A nanobody against thioredoxin

The target was thioredoxin from Staphylococcus haemolyticus: MAIVKVTDSNFDENIQSGVKLVDFWATWCGPCKMIAPVLEELAGDYDGKADILKLDVDENPSTAAKFEVMSIPTLIVFKDGEPVDKVVGFQPKENLAEVLDKHL

The starting nanobody, numbered sequentially along its chain, was: EVQVVESGGGLVQPGGSLRLSCAASGFTFNSDRVILGWYRQAPGNQHERVAIILPDGSTHYPDSVKGRFTISRDNAKNTGYLQMNSLKSEDTAVYYCATGYLNDYTVEIDYWGQGTQVTVSS

Folding the sequences together gives this model.
Amino acid sequence: MAIVKVTDSNFDENIQSGVKLVDFWATWCGPCKMIAPVLEELAGDYDGKADILKLDVDENPSTAAKFEVMSIPTLIVFKDGEPVDKVVGFQPKENLAEVLDKHL
Amino acid sequence: EVQVVESGGGLVQPGGSLRLSCAASGFTFNSDRVILGWYRQAPGNQHERVAIILPDGSTHYPDSVKGRFTISRDNAKNTGYLQMNSLKSEDTAVYYCATGYLNDYTVEIDYWGQGTQVTVSS
């Protein structure tokens, strides 16, 4: 299951419905690289329940600014277009699963 | 209180060079954890990163400036620098120095300067 890349131009469209976990990251960010395999596993486990998205904050500064992302990685859960939860920094899969489960 | 102040901006012809400085006060650069970045903002746009230097000395640049811009810092002087060579008109922007911290779980940007104008025009 592939994590979907989103951009400033299509972000709103991609979070309009359902449960979305958006990974705000950058290519030079060590902790962001550490969480990437965790998110790949999570995407597989939540197929049909939630979508895992990623947004590069260097390439998409408008969306990062809109949600006041000051630290990376930052993971924001959107439900039907509204931010409902936020996790800052690296987390093990079990913690991210707990966060997603609250909103399913 | 923590402050970062940029200087060295100005008007330059295409192909020219400028060196920006970022003076920090209110804290010291801690080589174990302090990150330093340069960002720019053209009118009507959001900030975009043009350089970052990590505590281990590694540097990173977007493709738009790679090979032309070089970030450095002098921890003894609490000062960072951005050397900008082969400037193009699209480099015209307000340039901001930003600093923050790297820890095991995150990279944070906490402090921003007021900016210095760079204008590349023939």

All structures and binding outcomes described here came from computation rather than from experiment.

1. The sequence containing Y105L/V107Q was predicted to bind the target far more loosely than the starting design, which remained the parent. Both mutations lay in the binder's CDR3 loop. Y105 had rested against target F90 and shared a backbone hydrogen bond with it, while V107 had packed against target W28 and C29 and paired with the backbone of target I72. The variant could not be placed reliably on the target. Putting a polar amide against a nonpolar patch may have been costly, but the effects of the two mutations were not separated.

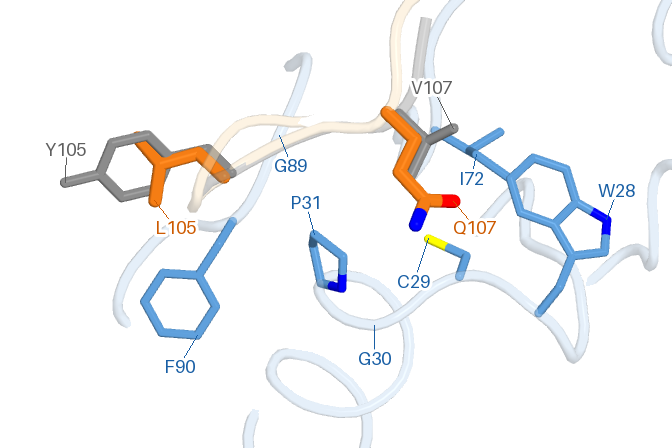
Y105L/V107Q is shown near target W28, C29, I72 and F90, with old side chains in gray, new ones in orange and target residues in blue. Here and below, any dashes link polar atoms that lie close in one sampled model; a bond that most other predictions lack is treated as absent in the text.

2. The modelled interaction between the target and the G100M/T106G/E108Y variant suffered, and the parent was kept. Of these CDR3 residues, G100 had made no lasting contact, T106 had leaned on target V88, and E108 had only grazed target M70 and S71. No dependable binding geometry emerged for the variant. Removing one glycine and introducing another could have changed the loop's preferred shape, although no single mutation could be blamed.

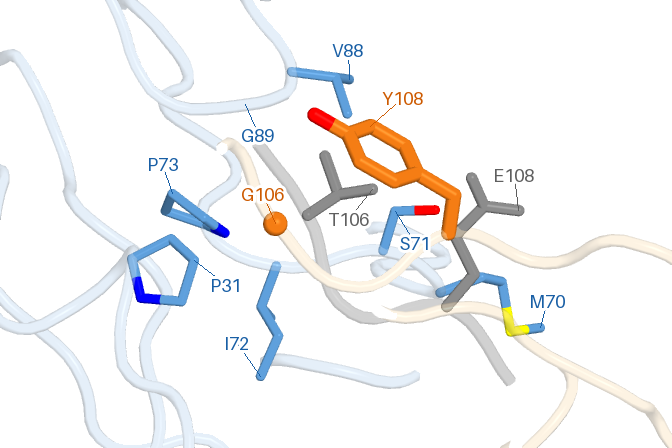
T106G and E108Y are shown with target M70, S71, V88 and their neighbours.

3. The substitution set V107I/E108Y roughly matched the parent in predicted binding and was not carried forward. Isoleucine preserved the contacts of valine and also reached target P31, while Y108 settled against target S71. Elsewhere, binder L54 met target W28, and binder T106 exchanged its contact with target V88 for a hydrogen bond to the backbone of target I72. A slightly larger aliphatic residue thus appeared to fit at 107, but the added contacts brought no net gain.

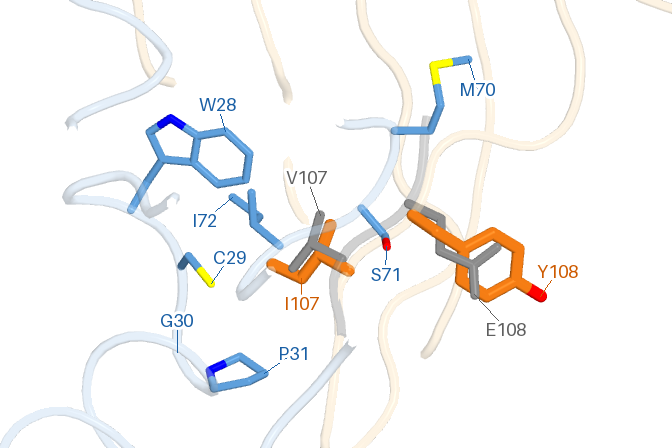
V107I/E108Y is shown with target W28, C29, P31, M70 and S71.

4. The sequence containing T106V/E108R was predicted to bind more tightly and became the parent. Valine, which has a methyl group where threonine has a hydroxyl, lay against target G89 instead of V88. Arginine packed against target S71, which glutamate had only brushed. Two binder framework residues also joined the interface, E48 at target P61 and W112 at target M70. The gain may have come from a less polar residue at 106, from a longer and positively charged one at 108, or from both.

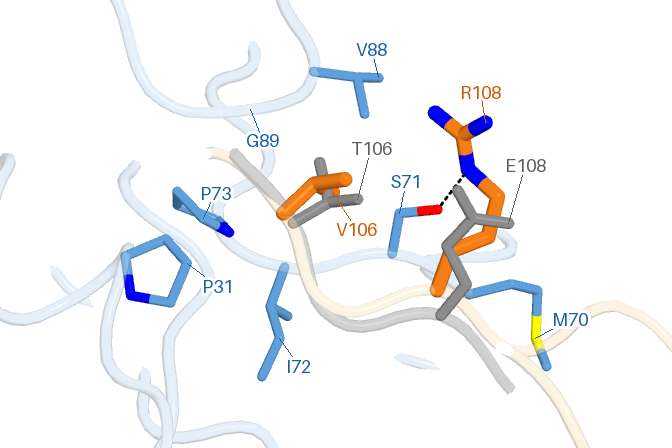
T106V/E108R is shown with target M70, S71, V88 and G89.

5. The computed interaction between the target and the D110K variant benefited, and the mutation was carried forward. Neither aspartate nor lysine at this CDR3 position made a persistent contact with the target, so direct contacts did not explain the result. Reversing the charge may have improved longer-range electrostatics or influenced the conformation of the loop.

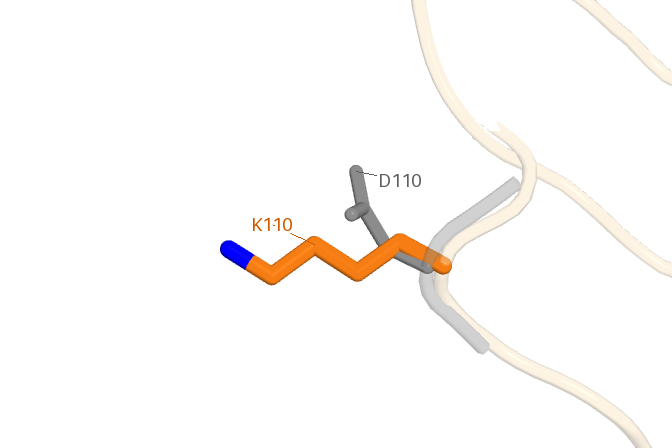
D110K is shown with no target residue near enough to be drawn.

6. The V107Y mutation fell far short of the parent in predicted binding and was discarded. Tyrosine kept the backbone hydrogen bond with target I72, packed against target W28, C29 and P31, and added a hydrogen bond to the W28 backbone. In the binder framework, however, E48 lost its contact with target P61, and R49 no longer lay against target W28. The bulky ring may have gained its local contacts by disturbing how the rest of the nanobody was seated.

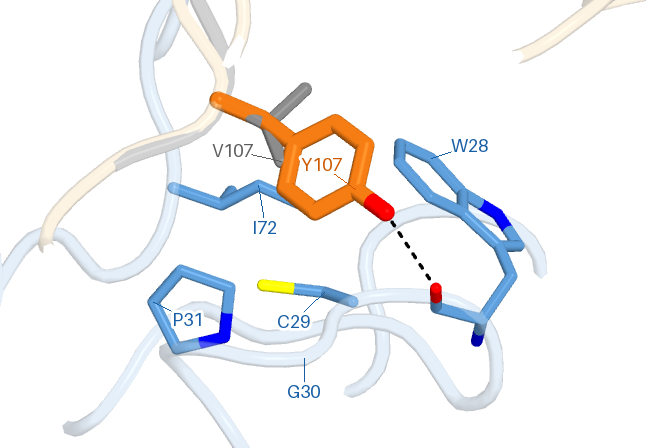
V107Y is shown with target W28, C29, G30, P31 and I72.

7. The sequence containing Y105D was predicted to bind about as tightly as the parent, which was retained. Like tyrosine, aspartate lay against target F90 and shared a backbone hydrogen bond with it. Binder H47 gained a contact with target A65, and binder V106 gained one with target S71. That a small acid could replace an aromatic ring suggested that position 105 contributed mainly through its backbone.

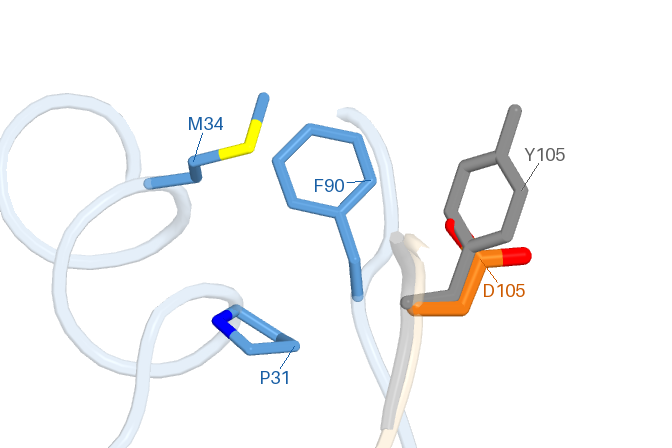
Y105D is shown with target P31, M34 and F90.

8. The predicted interaction between the target and the V106T/R108E/K110A variant weakened, so the parent stood. The restored threonine shifted from target G89 back to V88, glutamate stayed against target S71, and alanine at 110, like lysine, had no steady partner. Binder Q46 took the place of E48 against target P61, while binder L54 and W112 lost their respective contacts with target W28 and M70. The result was consistent with undoing earlier gains, but it did not distinguish the loss of positive charge from the return of the hydroxyl at 106.

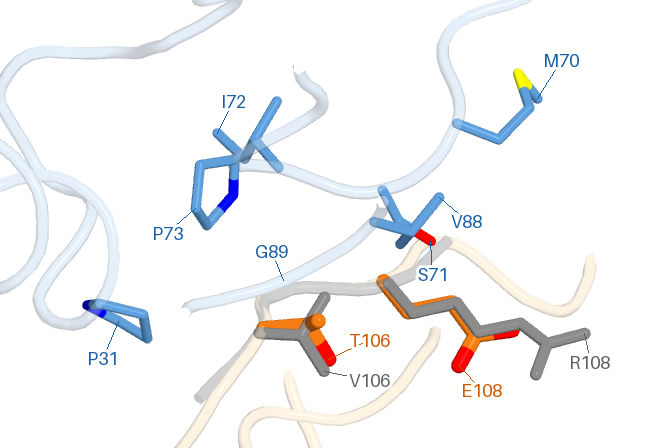
V106T and R108E are shown with target M70, S71, V88 and G89.

9. The Y105I mutation was about level with the parent in computed binding and was not adopted. Isoleucine maintained both the packing and the backbone hydrogen bond at target F90, and it also touched target G89. Binder V106 gained a contact with target S71, whereas binder R49 lost one with target W28. With aromatic, acidic and branched aliphatic residues performing alike, the case for a backbone role at 105 grew stronger. By inference, V107Q had been the likelier source of trouble in the first variant.

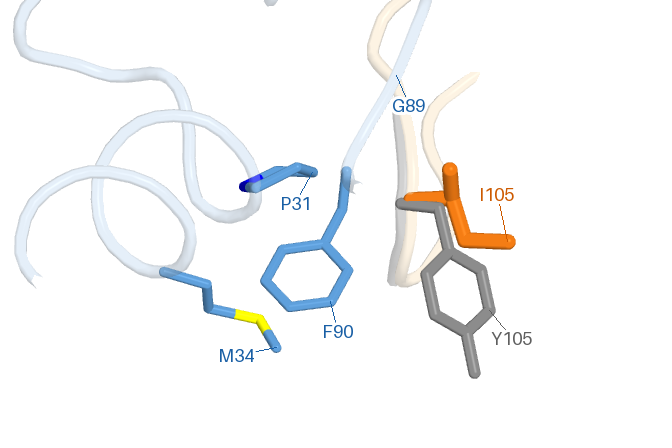
Y105I is shown with target P31, M34, G89 and F90.

10. The sequence containing F29L/N30S/G57D was predicted to bind more tightly and became the parent. Binder positions 29 and 30 lay in CDR1 and position 57 in CDR2, and none engaged the target consistently before or after mutation. The contact that appeared was elsewhere, between binder framework H47 and target A65. An indirect effect on loop shape or binding orientation was plausible, but the contacts did not reveal which mutation mattered.

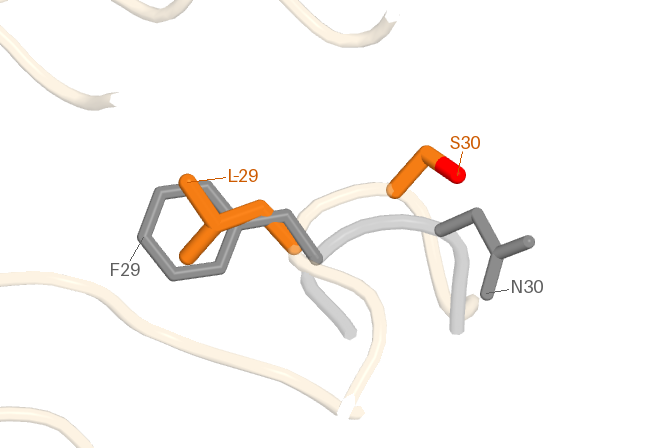
F29L and N30S are shown with no target residue within drawing range.

11. The modelled interaction between the target and the V106T/R108E variant suffered, and V106 and R108 were kept. Residue 106 again moved from target G89 to V88, and glutamate remained against target S71. Binder L102 picked up target P31, but binder H47 parted from target A65 and binder W112 from target M70. Because K110 was left in place, this reversal showed that the pair mattered in its own right, perhaps by helping to bring the framework against the target.

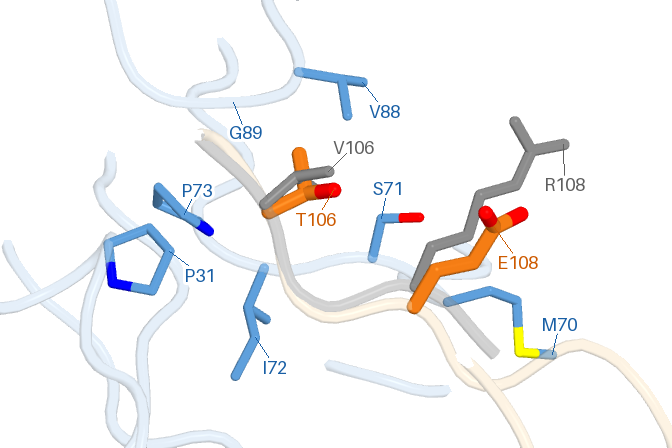
V106T/R108E is shown beside target M70, S71, V88 and G89.

12. The N103L mutation greatly underperformed the parent in predicted binding and was dropped. Asparagine and leucine at this CDR3 position both merely skimmed target P31, so the local contacts offered little explanation. The losses lay in the binder framework, where H47, E48 and R49 ceased to pack against target A65, P61 and W28, respectively. Asparagine often supports turns, and it may have favored a loop shape that leucine did not.

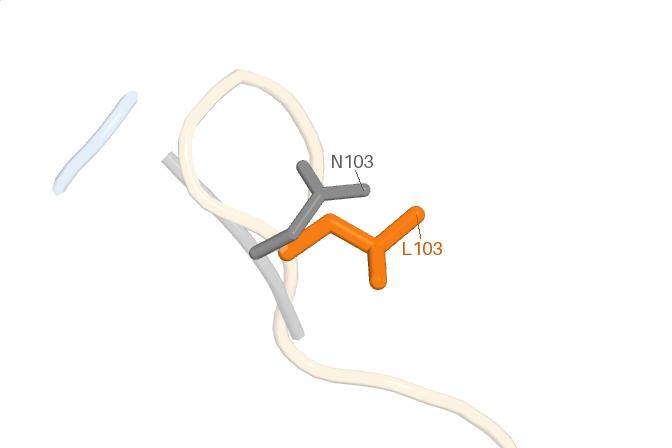
N103L is shown with no target residue close enough to appear.

13. The sequence containing N103G/D104Y was predicted to bind more loosely, leaving the parent unchanged. Before and after mutation, binder residue 103 made only glancing contact with target P31, as did residue 104 with target P31 and M34. Binder Y105 gained packing against target M34 and binder V107 against target P31, which did not account for the decline. A flexible glycine or the replacement of aspartate by a large ring might have unsettled this part of CDR3.

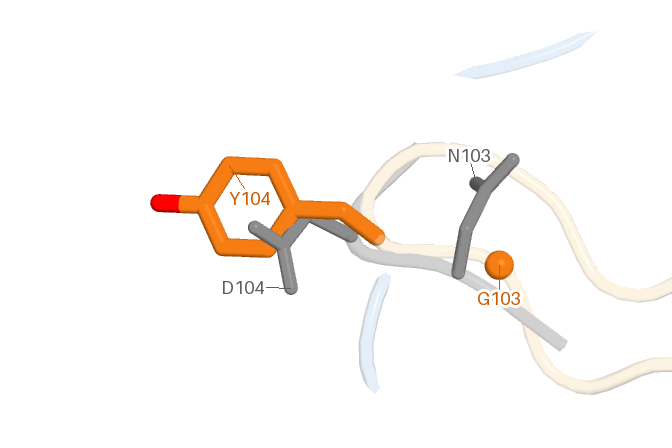
N103G/D104Y is shown without target residues, none being near enough to draw.

14. The computed interaction between the target and the D57G/R108D variant weakened, and the parent was retained. Binder position 57 still had no stable contact, while D108 kept the packing against target S71 and added a hydrogen bond to it. Binder Q46 formed a hydrogen bond to target S62, but both Q46 and H47 left target A65, and binder R49 left target W28. The decline agreed with the other variants that returned an acid to 108, although the reversion at 57 could also have contributed.

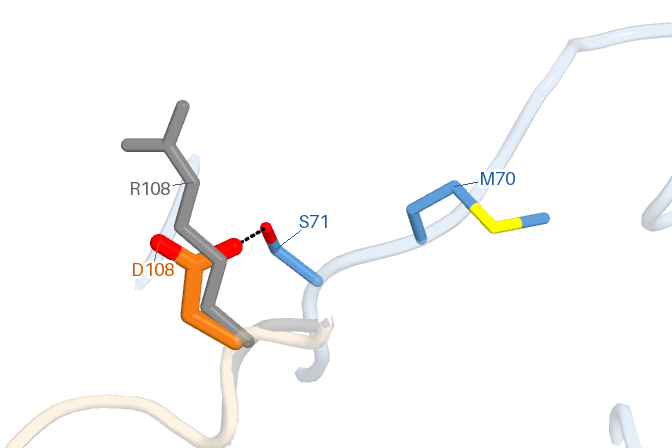
R108D is shown with target M70 and S71.

The best design was variant 10, which carried F29L/N30S/G57D/T106V/E108R/D110K relative to the start. It was predicted to bind far better than the starting nanobody, and its interface was modelled with moderate confidence.

Its sequence was: EVQVVESGGGLVQPGGSLRLSCAASGFTLSSDRVILGWYRQAPGNQHERVAIILPDDSTHYPDSVKGRFTISRDNAKNTGYLQMNSLKSEDTAVYYCATGYLNDYVVRIKYWGQGTQVTVSS

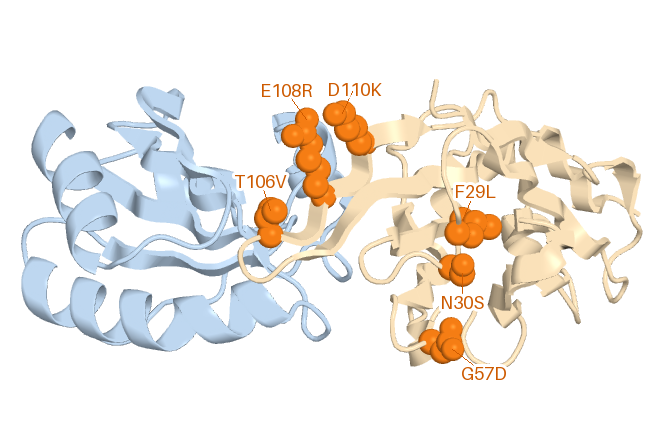
The final complex is shown with the target in pale blue, the binder in pale orange and the side chains that differ from the start as orange spheres.

The predictions favored a binder whose CDR3 backbone, at positions 105, 107 and 109, formed hydrogen bonds with the backbone of target F90, I72 and M70, respectively. Target W28 was the centre of side-chain packing, met by binder R49, I52, L54, H60 and V107, and R49 also formed a salt bridge with target D58. Binder Q46, H47 and E48 covered the helical patch of target P61, S62 and A65, and binder W112 lay against target M70. These framework and CDR2 contact residues were never mutated, so their side-chain preferences remained untested.

Within CDR3, the predictions favored a compact aliphatic residue at 107, valine at 106 together with arginine at 108, lysine over aspartate at 110, and the original N103 and D104, while position 105 accepted quite different side chains. Outside it, L29, S30 and D57 were favored as a group. The predictions disfavored tyrosine and probably glutamine at 107, leucine at 103, and combinations that put glycine at 106 or returned an acid to 108. Extra local contacts did not improve predicted binding when the framework lost packing against the target at the same time.